The target is a DUF4160 domain-containing protein from Methylobacteriaceae.

Target sequence: MGYARLPTVLRLGSLRVVIYPADHRPAHVHMIGDGNEAVFILGCPDGPIVLRENRGFAFATVRAIARDLAGHRAHLCESWRHIHG

Starting nanobody, numbered sequentially along the chain: QVQLQESGGGLVQAGGSLRLSCAASGRTSSLSAMGWFRQAPGTEREFVAAIDYRINVLYYADSVKGRFTISIDKAKNTVYLQMNSLKPEDTAVYYCAAEDFNEGDEFLDYWGQGTQVTVSS

The two are predicted to dock like this:
């Protein structure tokens, strides 16, 4: 009997992009890895991505993460919709 | 080269608002992001807010989210920082910064001279 523990919807190198089933609007993702966590509002479908919270990542790192997230926004917005409707 | 000119600083009572402006001039076509940093006496310069307008991303420090809003008028090469619900701990010199297309790790490419914001209790 397995548990459905798949909040990870994408991996970016050593970092996990996570959407928790219990989270609420606005659509957002958690970036988790290296002992750090950041939260980005996705702006689905066409709005800006907004860094909401950064716990531990250097600013240069969150900017690199944001560039990667921007390239995956359509997929992430779709994943949010599948999980939260 | 790029020159950055801040304006809009001043004295305001706690709970009040100010709008900072930063106009970029010179070879601005290479810029990819602009933002704001601040420094209070005896402290390190700290990030406040930024906009990366190539990829449409906004960044805010935790201490200012919900109160400050960054925006840009691309036709004027001017970034704005709308500061609402100001607190005495927001008192600092606010510096505009900009990033070149060669993308460094930080906003170290261009800096303005700073504008003082003072929030009285």
């Amino acid at each position: 009997m397995g548990y459905a523990r798949l909040p990870t919807v994408l991996r970016l190198g050593s970092l996990r992009v996570v959407i928790y089933p219990a989270d609420h609007r606005p659509a957002h993702v958690h970036m988790i890895g290296d002992g750090n966590e950041a939260v980005f509002i996705l702006g689905c479908p066409d709005g800006p991505i907004v860094l909401r919270e950064n716990r531990g990542f250097a600013f240069a790192t969150v900017r690199a993460i944001a560039r990667d997230l921007a390239g995956h926004r359509a997929h992430l917005c779709e994943s949010w919709r599948h999980i939260h409707g | 080269q790029v020159q950055l000119q801040e304006s809009g600083g001043g004295l305001v009572q706690a709970g009040g608002s100010l709008r900072l402006s930063c106009a970029a001039s010179g070879r601005t076509s290479s810029l990819s992001a602009m933002g704001w940093f601040r420094q209070a006496p005896g402290t390190e310069r700290e990030f406040v807010a930024a906009i990366d307008y190539r990829i449409n991303v906004l960044y805010y420090a935790d201490s200012v989210k919900g109160r400050f809003t960054i925006s840009i008028d691309k036709a004027k090469n001017t970034v704005y920082l709308q500061m609402n619900s100001l607190k005495p701990e927001d008192t600092a010199v606010y510096y505009c910064a900009a990033e070149d297309f060669n993308e460094g790790d930080e906003f170290l490419d261009y800096w303005g001279q700073g504008t003082q914001v003072t929030v009285s209790s």

All structures and binding outcomes here are computed predictions, and none comes from an experiment.

## Mutant 1: V57I + E103T

The binder's V57, in CDR2, packs against target I49 and A66, while E103, in CDR3, only grazes target R67. Predicted affinity is essentially unchanged, and the starting design is kept. I57 retains both contacts and reaches R67, T103 has no steady partner, and binder D52 gains a salt bridge to R67. The site appears to have room for one more methyl group, with no evident benefit.

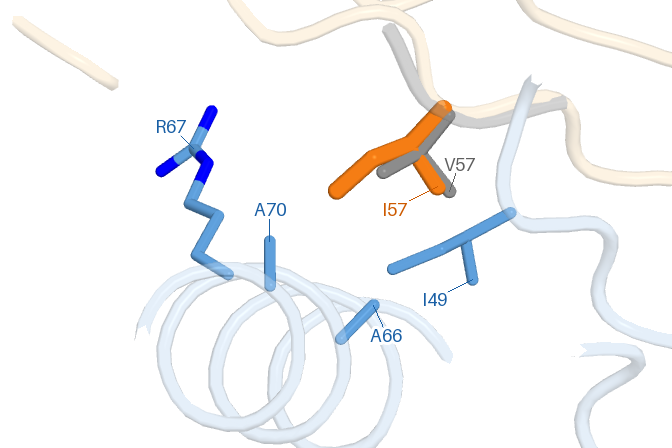
V57I beside target I49, A66, R67 and A70, with the old side chain gray, the new one orange and target residues blue. Dashes in these pictures mark polar contacts in a single prediction; a bond that most other predictions lack is treated as absent in the text.

## Mutant 2: I55S + F107I

Binder I55, in CDR2, lies against target R67 and A70, and F107, in CDR3, against target F59 and R63. Predicted affinity falls sharply, and no reliable binding arrangement emerges. Both swaps shrink hydrophobic side chains that cover the target's helix, so lost burial is a likely cause.

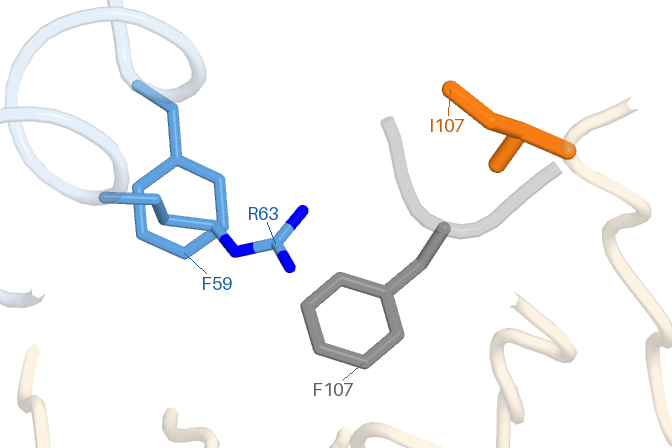
F107I laid onto the earlier design's pose, near target F59 and R63.

## Mutant 3: Y59F + E106G

The binder's Y59, in CDR2, sits among target L51, F59, R63 and A66, whereas E106, in CDR3, just brushes R63. The pair is predicted to be damaging. The new phenylalanine keeps every packing partner and adds target V62, and G106 still skims R63, so the contacts do not explain the decline. Losing a hydroxyl or a negative charge near that arginine might matter.

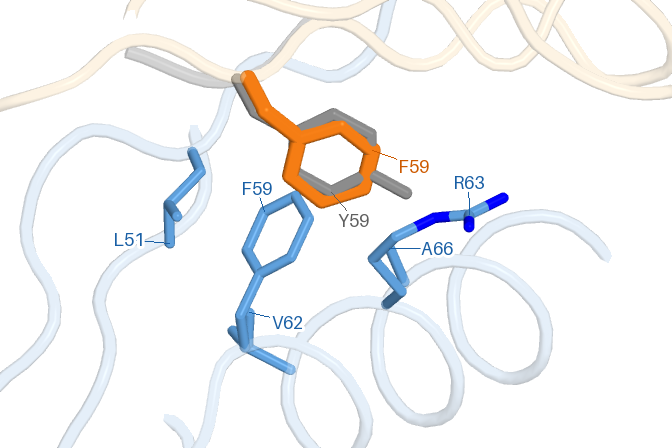
Y59F among target L51, F59, V62, R63 and A66.

## Mutant 4: N56K + Y59T

Binder N56, in CDR2, touches target P48 and forms a backbone hydrogen bond with target I49, while Y59 spans the target's strand and helix. Predicted affinity is much lower, and the binder's placement becomes uncertain. Threonine probably leaves much of the tyrosine's space empty, and lysine brings a positive charge toward target R73.

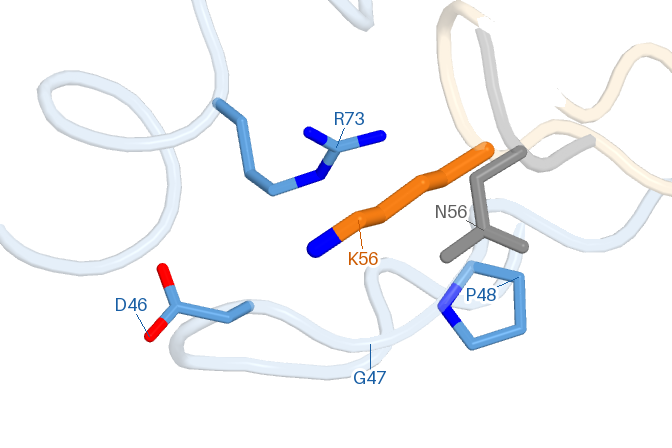
N56K near target D46, G47, P48 and R73.

## Mutant 5: N56G + L58K

In the binder's CDR2, N56 and L58 both rest on target P48, and L58 also covers target V50. Their backbones hydrogen-bond to the target strand, N56 at I49 and L58 at I49 and L51. Predicted affinity drops steeply, with no dependable model of the complex. Glycine may loosen this strand pairing, and lysine is probably a poor match for the nonpolar surface.

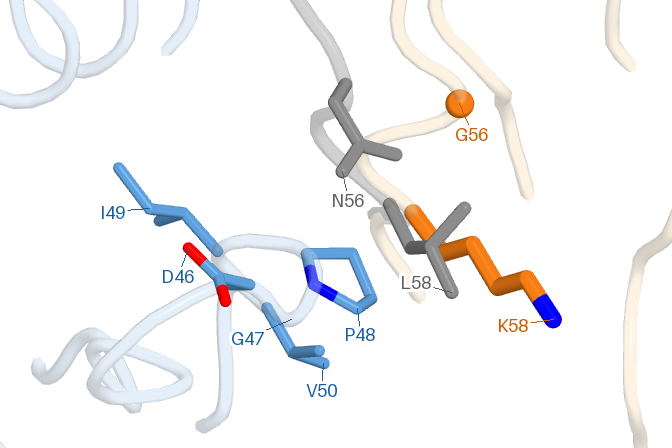
L58K and N56G laid onto the earlier design's pose, along target D46 to V50.

## Mutant 6: N56F + L58W

The same two binder residues, which lie over target P48 and V50, become aromatic. Predicted affinity rises, and this mutant becomes the best design so far. F56 contacts target G47 as well as P48, W58 covers P48 and V50, and the backbone hydrogen bonds persist. Binder framework residue K65 also gains a salt bridge to target E53. Broad rings plausibly bury more of the proline and its neighbors, although the two swaps cannot be credited separately.

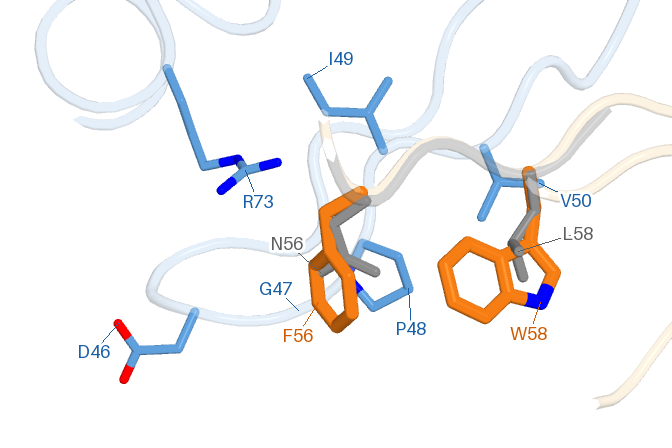
L58W and N56F beside target D46 to V50 and R73.

## Mutant 7: F56G + V57I

With N56F + L58W carried forward, binder F56 covers target G47 and P48, and V57 meets target I49 and A66. The combination is predicted to be severely damaging and yields no trustworthy pose. Because V57I was tolerated in mutant 1, suspicion falls on glycine, which removes the ring and makes the backbone more flexible.

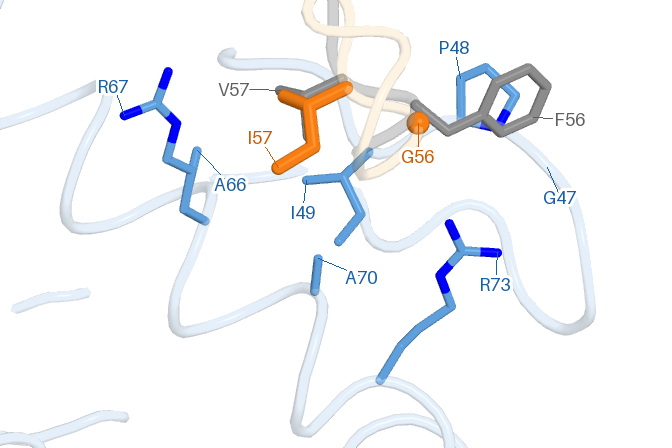
F56G and V57I near target G47, P48, I49, A66, R67, A70 and R73.

## Mutant 8: F56L + F107Y

These binder phenylalanines rest on separate target patches, F56 on G47 and P48, and F107 on F59 and R63. Although both swaps are conservative, predicted affinity is far lower and the docking is unresolved. Leucine may fit the loop poorly, or the added hydroxyl at 107 may crowd the helix.

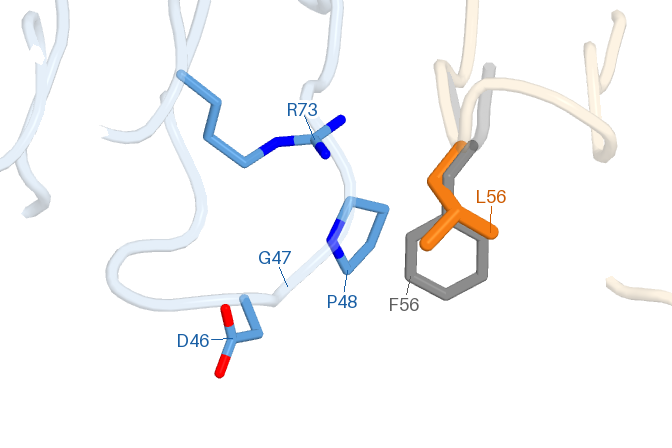
F56L near target D46, G47, P48 and R73.

## Mutant 9: Y59S + F107W

In the best design so far, binder Y59 packs against target L51, F59, V62, R63 and A66 and hydrogen-bonds to R63. Binder F107 shares the F59 and R63 contacts. A large fall in predicted affinity follows, without a credible pose. Serine would vacate a broad hydrophobic site, and tryptophan may be too bulky for the neighboring one.

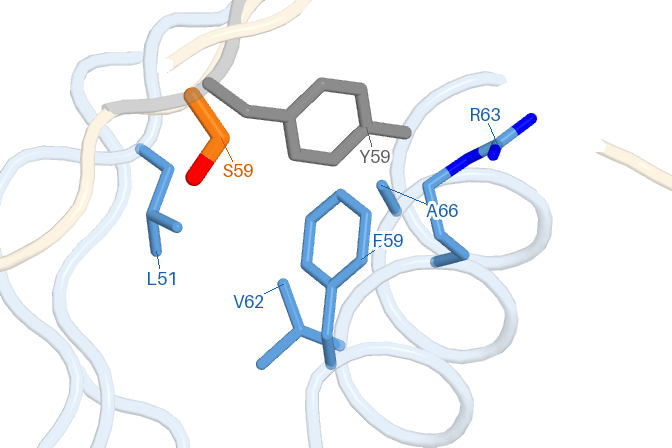
Y59S laid onto the earlier design's pose, among target L51, F59, V62, R63 and A66.

## Mutant 10: W58Y + Y59K

Binder W58 covers target P48 and V50, and Y59 lies between target L51 and the helix. Predicted affinity falls heavily, and the binder has no well-defined position. Tyrosine keeps a ring at 58, so lysine seems the likelier cause, since it would place a positive charge among nonpolar residues and next to target R63.

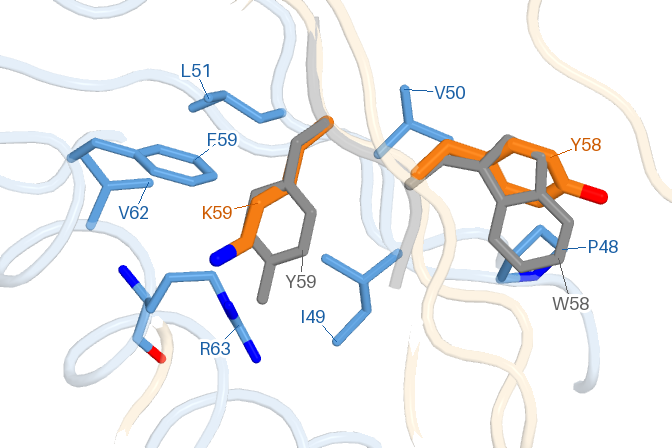
Y59K and W58Y laid onto the earlier design's pose, near target P48 to L51, F59, V62 and R63.

## Mutant 11: D52G + E99I

Binder D52, in CDR2, and E99, in CDR3, each form a salt bridge with target R63. Replacing both is predicted to be highly damaging, and the modelled complex is unreliable. The arginine would lose two counter-charges at once, which probably makes it costly to bury.

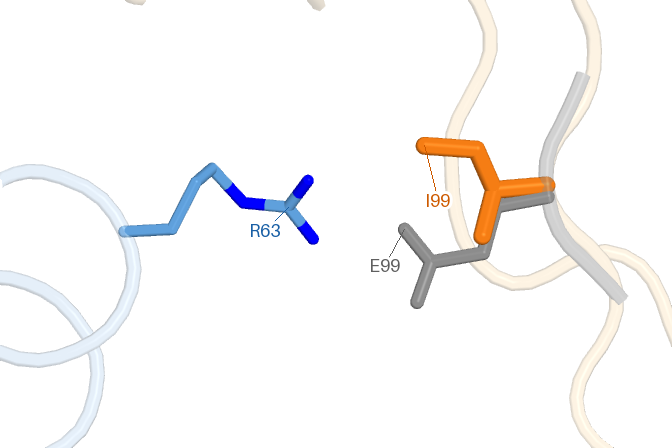
E99I laid onto the earlier design's pose, beside target R63.

## Mutant 12: F56Y + V57L

Binder F56 lies on target G47 and P48, and V57 tucks against target I49 and A66. Predicted affinity is considerably lower, with no convincing arrangement to inspect. Leucine lacks the strand-favoring beta branch shared by valine and isoleucine, which may matter here, though the new hydroxyl at 56 could also interfere.

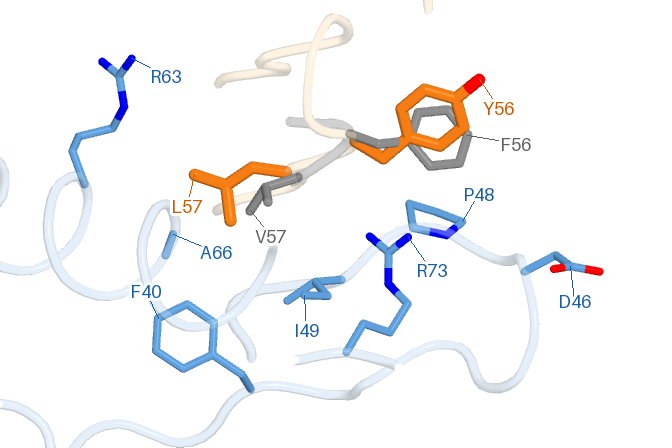
F56Y and V57L laid onto the earlier design's pose, near target F40, D46, P48, I49, R63, A66 and R73.

## Mutant 13: F56A + W58T

Together, the binder's F56 and W58 cover target G47, P48 and V50. With both made small, predicted affinity plunges and no pose can be trusted. Alanine and threonine offer less surface than even the starting asparagine and leucine, and presumably leave this patch exposed.

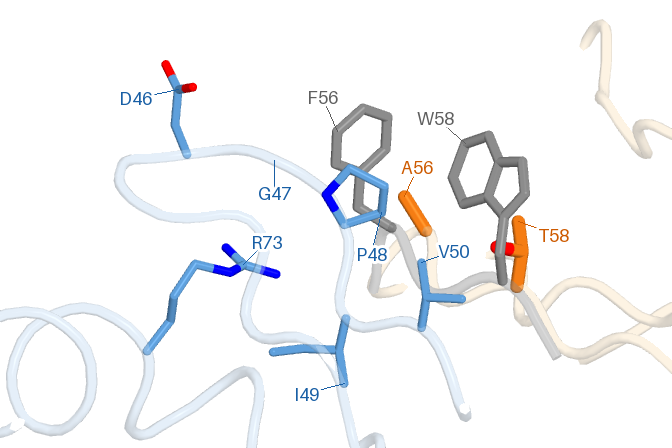
W58T and F56A beside target D46 to V50 and R73.

## Mutant 14: F56I + V57W

Binder F56 faces the target's G47 and P48 loop, while V57 occupies the gap between target I49 and A66. Here predicted affinity falls a long way, leaving the binding mode undetermined. Tryptophan is probably too large for the gap and could disrupt the strand pairing, and isoleucine may not replace the flat ring at 56.

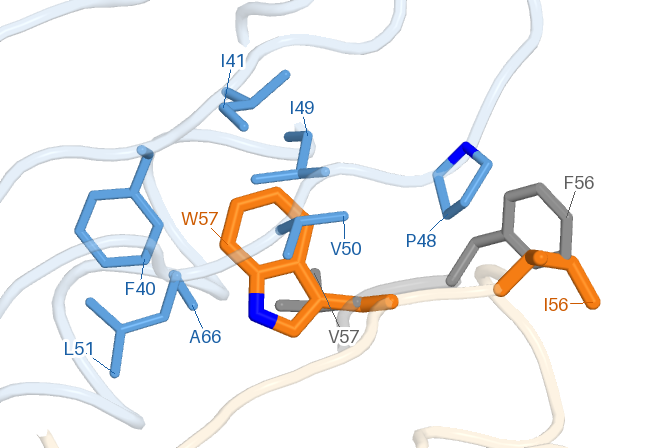
V57W and F56I laid onto the earlier design's pose, near target F40, I41, P48 to L51 and A66.

## Mutant 15: E103N + E106D

Neither of these CDR3 glutamates makes a lasting target contact in the best design so far. The swaps are predicted to be advantageous, and both are carried forward. N103 remains without a partner, and D106 only lightly touches target A60 and R63. Such sparse contacts do not account for the gain, which might reflect a change in the loop's shape or charge.

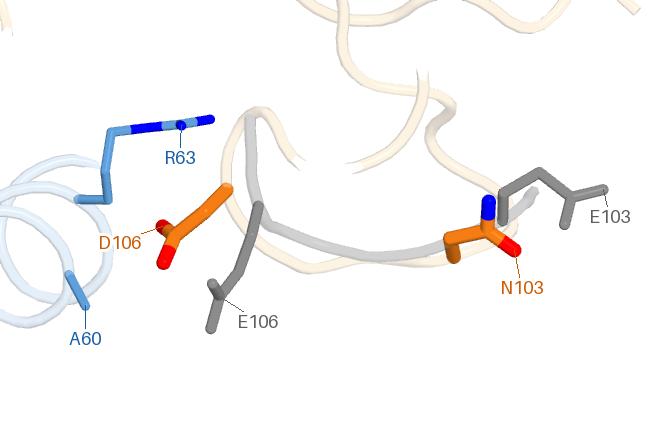
E106D and E103N, with target A60 and R63.

## Mutant 16: Y53W + D105G

Binder Y53, in CDR2, and D105, in CDR3, both lack a steady partner on the target. Predicted affinity is higher, and this mutant becomes the best design so far. W53 still makes no consistent contact, and G105 merely skims target R63. The contacts offer no clear explanation, though glycine may let CDR3 settle more easily.

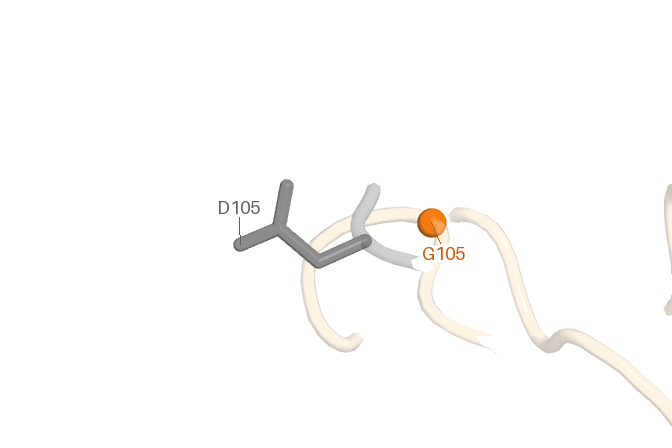
D105G, with no target residue close enough to be drawn.

## The resulting design

The best design overall combines Y53W + N56F + L58W + E103N + D105G + E106D. Its predicted affinity is much higher than that of the starting nanobody, and its interface is modelled with confidence.

Final sequence: QVQLQESGGGLVQAGGSLRLSCAASGRTSSLSAMGWFRQAPGTEREFVAAIDWRIFVWYYADSVKGRFTISIDKAKNTVYLQMNSLKPEDTAVYYCAAEDFNNGGDFLDYWGQGTQVTVSS

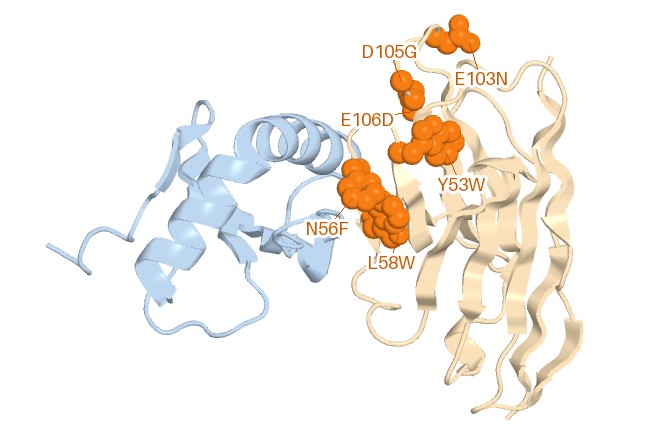
The final complex, with the target pale blue, the binder pale orange and side chains that differ from the start as orange spheres.

## What the predictions favor

The predictions favor a CDR2 strand whose backbone at 56 and 58 pairs with target I49 and L51. Phenylalanine at 56 and tryptophan at 58 together give the preferred cover for target G47, P48 and V50. Binder position 57 suits valine or isoleucine, and 59 a tyrosine that packs between strand and helix and hydrogen-bonds to target R63.

Along the target's helix, the favored design keeps binder I55 against A66 and R67, binder F47 and F107 against F59, and the acidic D52 and E99 paired with R63. Binder framework residues Y60, D62 and K65 extend the interface along target V50 and R52 to N54, although they were never varied. Peripheral positions 53, 103, 105 and 106 offer room for predicted gains with little direct contact.

Because every mutant carries two swaps, individual effects remain inferences. The predictions argue against small residues or lysine at 56, 58 and 59, larger residues than isoleucine at 57, and removing both acids beside target R63. Even conservative replacements of binder F56 or F107 appear only in mutants with much lower predicted affinity.